The binder covers a surface of β-strands and loops on a lipoyl-binding domain-containing protein from flowering plants (Mesangiospermae). One target strand offers backbone hydrogen bonds and a row of acidic side chains, and beside it lies a largely nonpolar patch.

The target sequence is: MGTSLIPSSSKLSRNPNSFPPLHRNKPLIQAKIREIFMPALSSTMTEGKIVSWVKSEGDKLSKGESVVVVESDKADMDVETFYDDYLAAIMVDEGGVAAVGSAIAFLAETEEIS

The starting design, an 81-residue minibinder, is: RLRMIMMREELTPEEAEKYIEELIEEAIEEGNPIEIEIDENGIIQILITEYDDEGEPYITNIMFRRRGDKIIANIYIIFLQ

Predicted structure:
């Protein structure tokens, strides 16, 4: 009978529809806006150039989508997002040059910020 | 054209410190080249040359900046093929 003492908590989840929707209205999670920085391909790279923005301000970024193409003296780099996000603001326009580590864009976790 | 995957994370200072320690420890254990510097804006930049299961190299570029009581991290995985 010791096993009967263990399953107690799991039975509450048998009615998961008692919590719809836990994510009602997808809360604006503090409108978390995070900068993304000009990447570096090597320690000798001091700046990069924005070749093109594949997405526009306000666009949703889905995992795996190309966001921006940046250029170093060695190669063009196609930057894909790993997480779902929104492109809240572009800080360096196409053709612009930015130092490695400088903010090139801001991303937001929710659509309300765009 | 090289493919690059961008990840952004928000970490506590303790999480960031632990992550950096693990990156350095792994790079030393694997013999992977690792470079660390702090730029004039206070961003910590890490570059590691790593190798996939097939032996192909890729670059991991990680940048940390303090923002309030949190650390903003950008992690770029750069595929060299």
């Amino acid at each position: 009978m010791g096993t009967s003492l263990i399953p107690s908590s799991s039975k509450l989840s048998r009615n998961p529809n008692s919590f719809p929707p836990l994510h009602r209205n997808k809360p604006l999670i503090q409108a978390k806006i995070r900068e993304i920085f000009m990447p570096a391909l090597s320690s000798t790279m001091t700046e990069g150039k924005i070749v093109s923005w594949v997405k526009s301000e306000g666009d949703k970024l889905s995992k795996g989508e190309s966001v921006v193409v940046v250029e170093s003296d060695k190669a063009d780099m196609d930057v894909e997002t790993f997480y779902d996000d929104y492109l809240a603001a572009i800080m360096v326009d196409e053709g612009g040059v930015a130092a490695v580590g400088s903010a090139i864009a801001f991303l937001a976790e929710t659509e309300e910020i765009s | 054209r090289l493919r690059m995957i961008m990840m952004r994370e928000e970490l506590t200072p303790e999480e960031a410190e632990k992550y950096i320690e693990e990156l350095i420890e792994e790079a030393i254990e694997e013999g992977n080249p690792i470079e660390i510097e702090i730029d004039e804006n206070g961003i910590i930049q890490i570059l590691i040359t790593e190798y996939d299961d097939e032996g192909e190299p890729y670059i991991t570029n990680i940048m940390f900046r303090r923002r309030g009581d949190k650390i903003i991290a950008n992690i770029y995985i750069i595929f060299l093929q």

Nothing here is measured in a laboratory: the structures are predicted, and each effect is judged from the computed interface.

The binder's first strand pairs with the target backbone at Asp76, Asp78, Glu80 and Phe82, while its fourth and fifth strands cover target Ile36, Phe37 and Pro39. Each candidate is made from the best design so far, the incumbent, and compared with it.

The first candidate is R3A/R65M. Binder Arg3, in the first strand, forms a salt bridge with target Glu80, and binder Arg65, in the fourth, lies against target Phe37. The candidate ranks lower. Met65 keeps the Phe37 contact, whereas Ala3 only grazes target Asp78. The missing salt bridge is a plausible cause, though the two mutations cannot be separated.

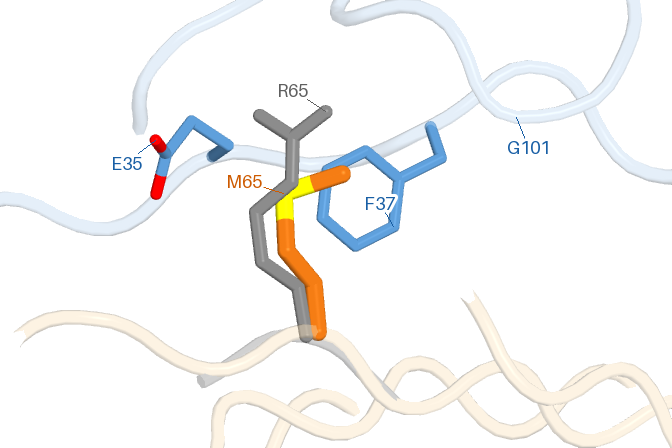
R65M beside target Glu35, Phe37 and Gly101, with the old side chain in gray, the new one in orange and target residues in blue. The close-ups each come from a single predicted structure, whose polar contacts are dashed; a bond that most other predictions lack is treated as absent in the text.

In R1E/E9N, the binder's terminal Arg1 starts out touching target Val69 and Asp78 and forming a salt bridge with Asp76, while its first-strand Glu9 hydrogen-bonds to target Tyr83. The result is a large predicted loss. The binder can no longer be placed reliably, so its new contacts are unknown. A glutamate beside two aspartates would probably be repelled, but Asn9 may also contribute.

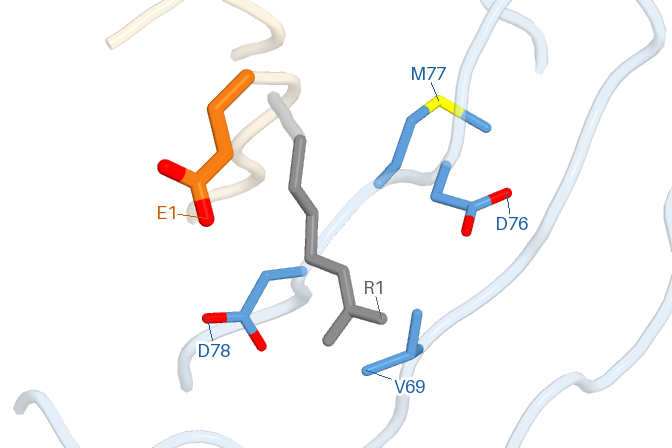
R1E laid onto the earlier design's pose, near target Val69, Asp76 and Asp78.

R8Q alters a first-strand arginine that forms a salt bridge with target Asp85 and touches Leu107, Glu109 and the similarly charged Arg34. This candidate ranks higher and becomes the incumbent. Gln8 still rests against Arg34, hydrogen-bonds to the backbone of target Glu35, and uses its own backbone to bond with target Tyr83. Relief of repulsion and the new bonds seem to outweigh both the lost salt bridge and some lost packing at binder Met6.

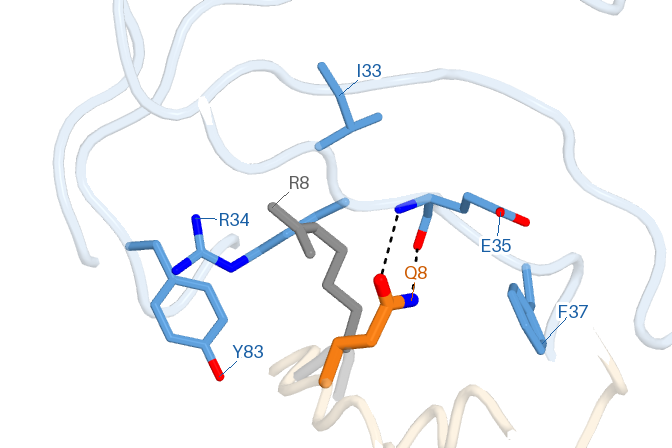
R8Q among target Arg34, Glu35 and Tyr83, with the old binder laid onto the new pose.

M4Y/N61F introduces two aromatic rings. Binder Met4, in the paired strand, nestles against target Pro39, Met77 and Val79, and binder Asn61, in the fourth strand, bonds to the backbone of target Ala40. The pair ranks far lower, and no dependable binding arrangement emerges. A rigid tyrosine may not fit where flexible methionine does, and phenylalanine cannot supply asparagine's side-chain hydrogen bond.

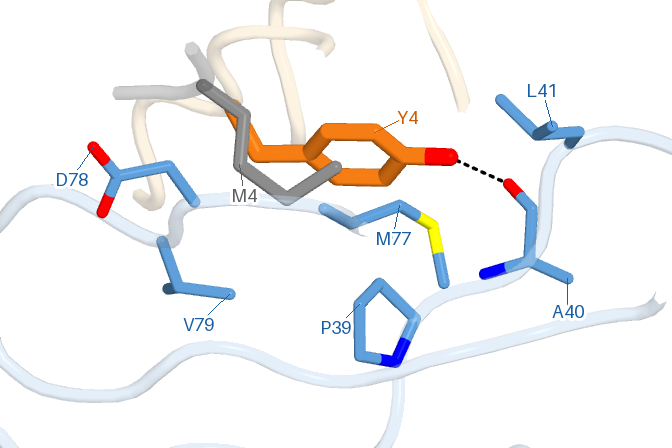
M4Y with target Pro39, Met77 and Val79.

I43V removes one carbon from a third-strand side chain that touches target Gly101. The ranking is essentially unchanged, and the incumbent stays. Val43 makes no persistent contact with the target, which suggests that this small contact contributes little.

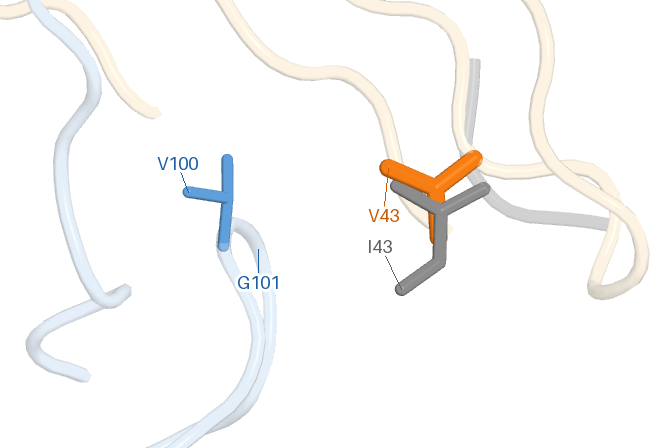
I43V next to target Val100 and Gly101.

Q45L/Y76R changes the third and fifth strands. Binder Gln45 only brushes the target loops, but Tyr76 lies against target Phe37, Pro39 and Val79 and hydrogen-bonds to the Phe37 backbone. A large predicted loss follows. The binder shifts, Leu45 finds no lasting partner, and Arg76 merely skims target Phe37, Met38 and Pro39. Trading a ring for a charge on this nonpolar patch is the likelier cause, although neither mutation is tested alone.

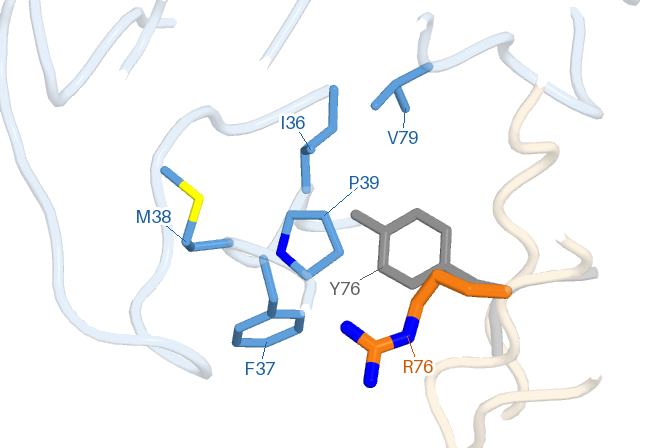
Y76R beside target Phe37, Met38, Pro39 and Val79.

M6L/Y76W replaces the same tyrosine along with binder Met6, whose backbone pairs with target Glu80 and Phe82. It ranks lower. Leu6 gains nonpolar contacts with target Ile36, Phe37, Pro39 and Val79, and Trp76 reaches target Ala40, but the binder moves and the backbone bond to Phe82 disappears. The added packing may not compensate for frayed strand pairing.

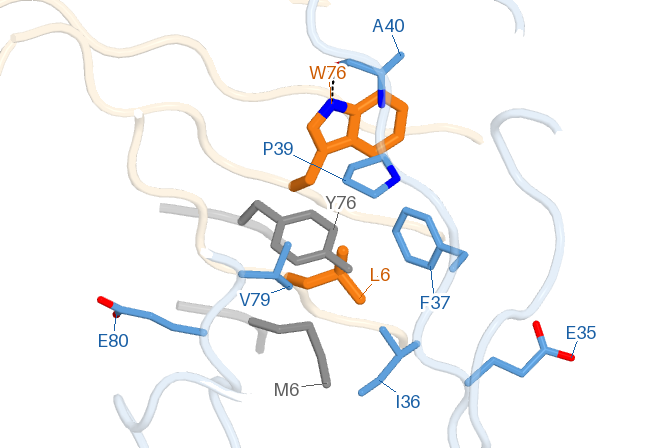
M6L/Y76W amid target Ile36, Phe37, Pro39, Ala40 and Val79.

M7F concerns the next residue along the first strand, a methionine touching target Pro16 and Phe82. The outcome is a predicted loss. Phe7 meets target Phe19 and Phe82, but the binder is displaced, its Met6 loses the backbone bond to Phe82, and its Tyr76 loses some packing. The ring appears to be accommodated at the expense of other contacts.

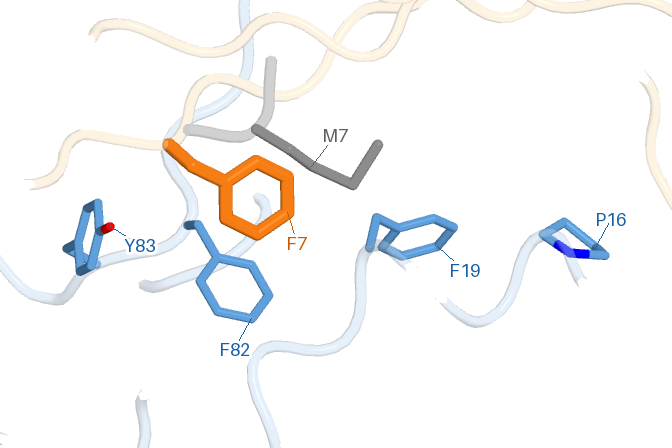
M7F near target Pro16, Phe19 and Phe82.

M7V puts a short, branched residue in place of that methionine, beside target Pro16 and Phe82. This candidate also ranks lower. Val7 touches only Phe82, and binder Met6 again loses its bond to that residue. Valine generally suits β-strands, but here it may lack the necessary reach.

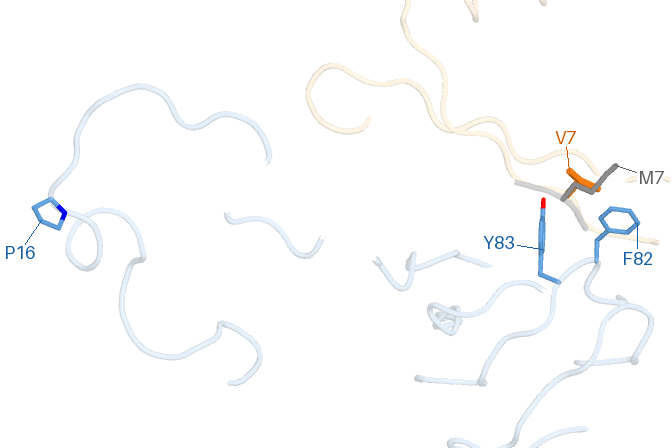
M7V with target Pro16, Phe82 and Tyr83.

With M7Y, the methionine contacting target Pro16 and Phe82 becomes tyrosine. Again there is a predicted loss. Tyr7 touches target Phe19, Phe82 and Tyr83, while binder Arg65 loses a salt bridge to target Glu35 and binder Tyr76 parts from target Val79. Together, these substitutions suggest that a long, flexible side chain fits position 7 better than a ring or a short branch.

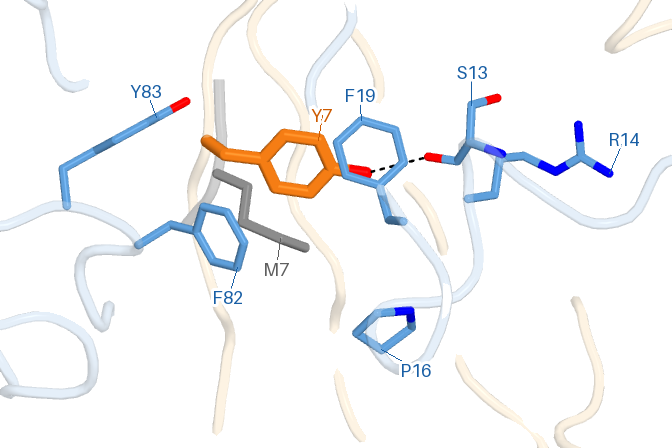
M7Y alongside target Pro16, Phe19, Phe82 and Tyr83.

M6F/Y76F returns to binder Met6, paired with target Glu80 and Phe82, and binder Tyr76, which bonds to the target's Phe37 backbone and covers Pro39 and Val79. The pair brings a predicted gain, and both mutations are carried forward. In an adjusted pose, Phe6 keeps its strand pairing and contacts target Arg34, Glu35, Ile36, Tyr83 and Leu107. Phe76 lies on target Ile36, Phe37 and Pro39, and binder Asn74 now bonds to the Phe37 backbone. Broader packing with intact pairing probably explains the gain, which belongs to the two mutations jointly.

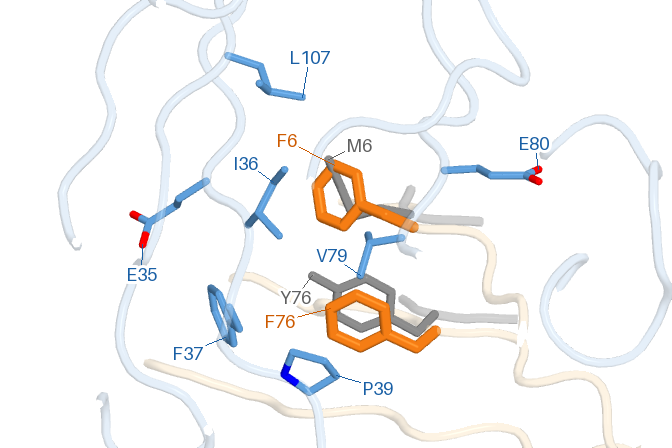
M6F/Y76F among target Glu35, Ile36, Phe37, Pro39 and Leu107.

R67E reverses the charge of a fourth-strand residue that forms a salt bridge with target Glu35. The candidate ranks about level with the incumbent and is not kept. The pose changes, and Glu67 sits near a like charge without evident penalty, perhaps because water screens this pair.

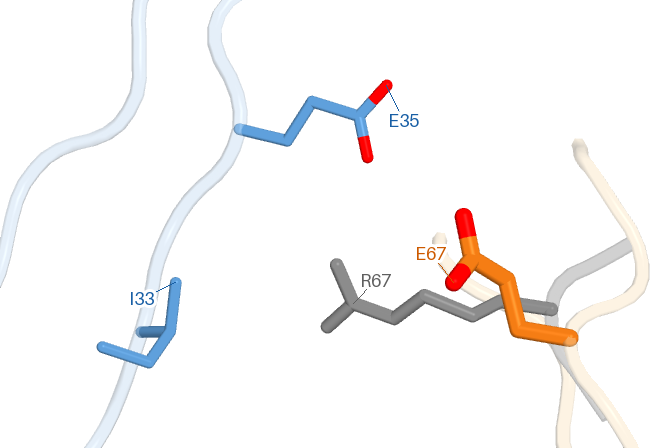
R67E near target Ile33 and Glu35.

M63K places a charge in the fourth strand, where binder Met63 rests on target Phe37. It ranks lower. Lys63 touches target Phe37 and Gly101, but the binder shifts, and its Ile72 and Ile43 lose their respective contacts with those residues. The cost may come from drawing a charged amine out of water onto a nonpolar surface.

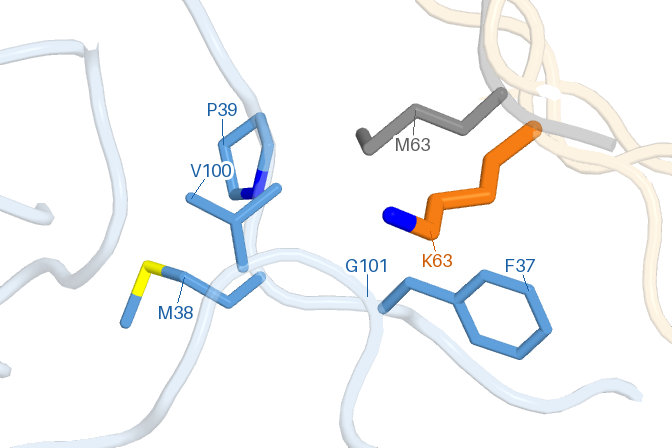
M63K beside target Phe37, Val100 and Gly101.

E29D shortens an acidic residue in the binder's first helix that has no stable contact with the target. Neither a gain nor a loss is predicted, so Glu29 stays. Although the pose moves, Asp29 likewise has no steady partner, which probably explains the indifference.

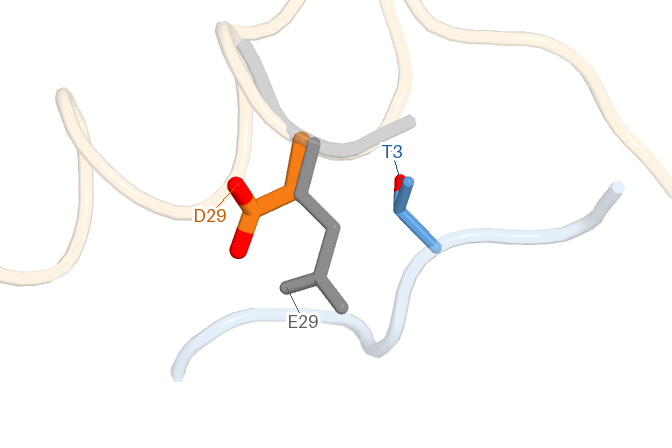
E29D with target Thr3.

M63L exchanges the methionine on target Phe37 for a branched hydrocarbon. The candidate ranks higher and takes over as incumbent. Leu63 spans target Phe37, Val100 and Gly101, and binder Asn74 gains a bond to the backbone of target Glu35, though binder Arg65 loses its salt bridge and Phe76 its Phe37 contact. Since lysine also reaches Gly101, the advantage seems to lie in leucine's shape and nonpolar character.

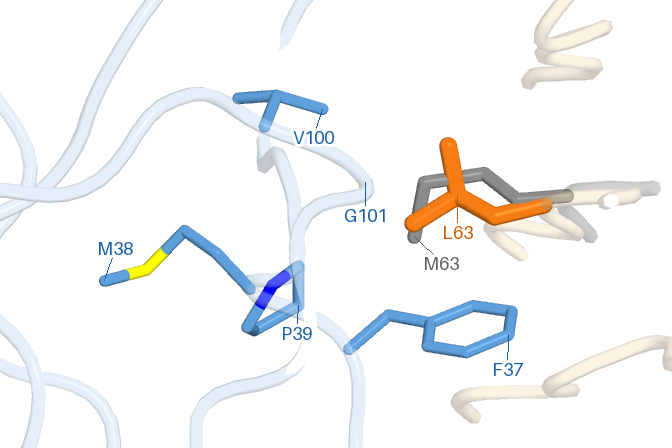
M63L beside target Phe37, Val100 and Gly101.

Q8H revisits the first-strand glutamine that touches target Arg34 and bonds with Glu35 and Tyr83. The ranking hardly moves, and Gln8 is retained. His8 contacts the same residues but lacks the bond to the Glu35 backbone. Histidine is mostly uncharged at neutral pH, consistent with the idea that avoiding positive charge beside Arg34 is what matters.

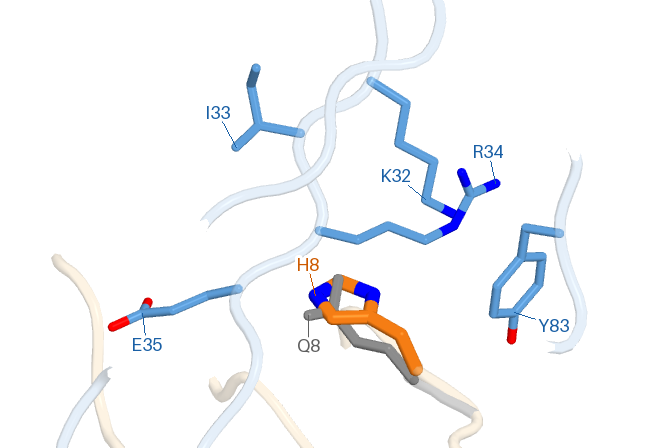
Q8H among target Arg34, Glu35 and Tyr83.

R1S trims the terminal arginine, which lies along target Val69, Asp76 and Asp78. The result is a near tie, leaving the incumbent in place. Ser1 touches only Asp76, and the repositioned binder gains a hydrogen bond from its Tyr58 to target Arg14. A positive charge at position 1 therefore appears dispensable.

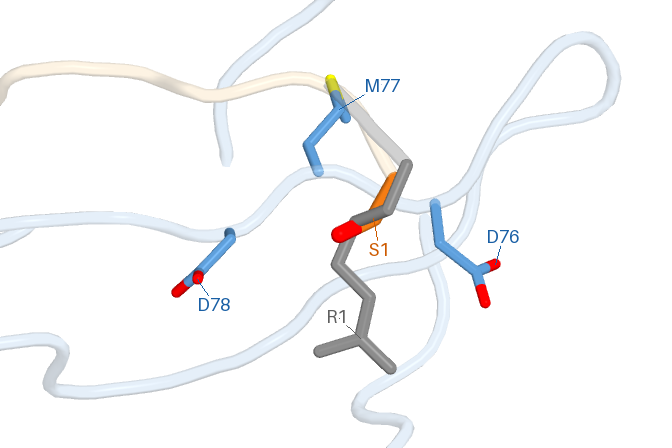
R1S near target Asp76, Met77 and Asp78, with the old binder laid onto the new pose.

M4W/F76M enlarges binder Met4, which touches target Pro39, Met77 and Val79, and removes the ring of binder Phe76 from target Ile36 and Pro39. The predicted loss is large. Trp4 keeps the same partners, but Met76 retains only Pro39, and in the altered pose binder Asn74 loses its bonds to the target backbone. Tryptophan may wedge the surfaces apart, methionine may cover the patch poorly, or both.

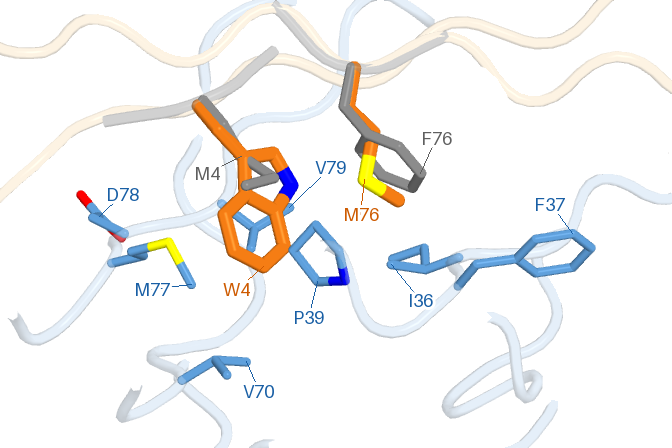
M4W/F76M with target Ile36, Pro39, Met77 and Val79, the old binder laid onto the new pose.

R1F/F6W changes the arginine beside target Val69, Asp76 and Asp78, and the first-strand ring that meets target Arg34, Glu35, Ile36 and Tyr83. It ranks about the same and is not adopted. Phe1 touches only Asp76, while Trp6 preserves strand pairing and adds target Thr81 and Leu107. Position 6 seems to have room for a larger ring, though opposing effects of the two mutations could cancel.

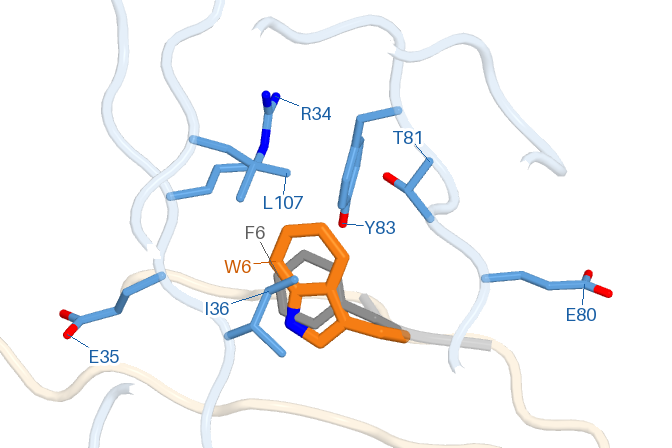
F6W amid target Arg34, Ile36, Thr81, Tyr83 and Leu107.

The best design overall carries M6F/R8Q/M63L/Y76F. It ranks far higher than the starting design, and its interface is predicted with confidence.

Its sequence is: RLRMIFMQEELTPEEAEKYIEELIEEAIEEGNPIEIEIDENGIIQILITEYDDEGEPYITNILFRRRGDKIIANIFIIFLQ

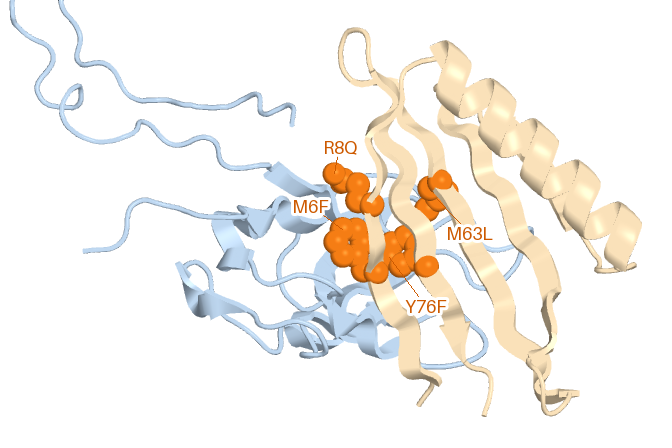
The whole final complex, with the target in pale blue, the binder in pale orange and the side chains that differ from the start as orange spheres.

Against this target, the predictions favor a binder whose positions 2, 4 and 6 pair with the target backbone from Asp76 to Phe82. Along that binder strand they favor flexible methionines at 4 and 7, an aromatic ring at 6, and a neutral polar residue at 8, beside target Arg34. Binder Arg3, opposite target Glu80, also seems worth keeping.

Over the patch formed by target Ile36, Phe37 and Pro39, the preferred binder residues are leucine at 63 and phenylalanine at 76, the latter introduced together with Phe6. Binder Asn61 and Asn74 supply hydrogen bonds to the nearby target backbone. Binder positions 29, 43 and 67 tolerate the changes tried, and position 1 accepts uncharged residues.

The predictions argue against a ring or valine at binder position 7, and against positive charge at 8 or 63. On the less certain evidence of paired mutations, they also discourage an acid at 1, bulky rings at 4 or 61, and arginine, methionine or tryptophan at 76. New side-chain contacts appear most useful when the backbone pairing survives them.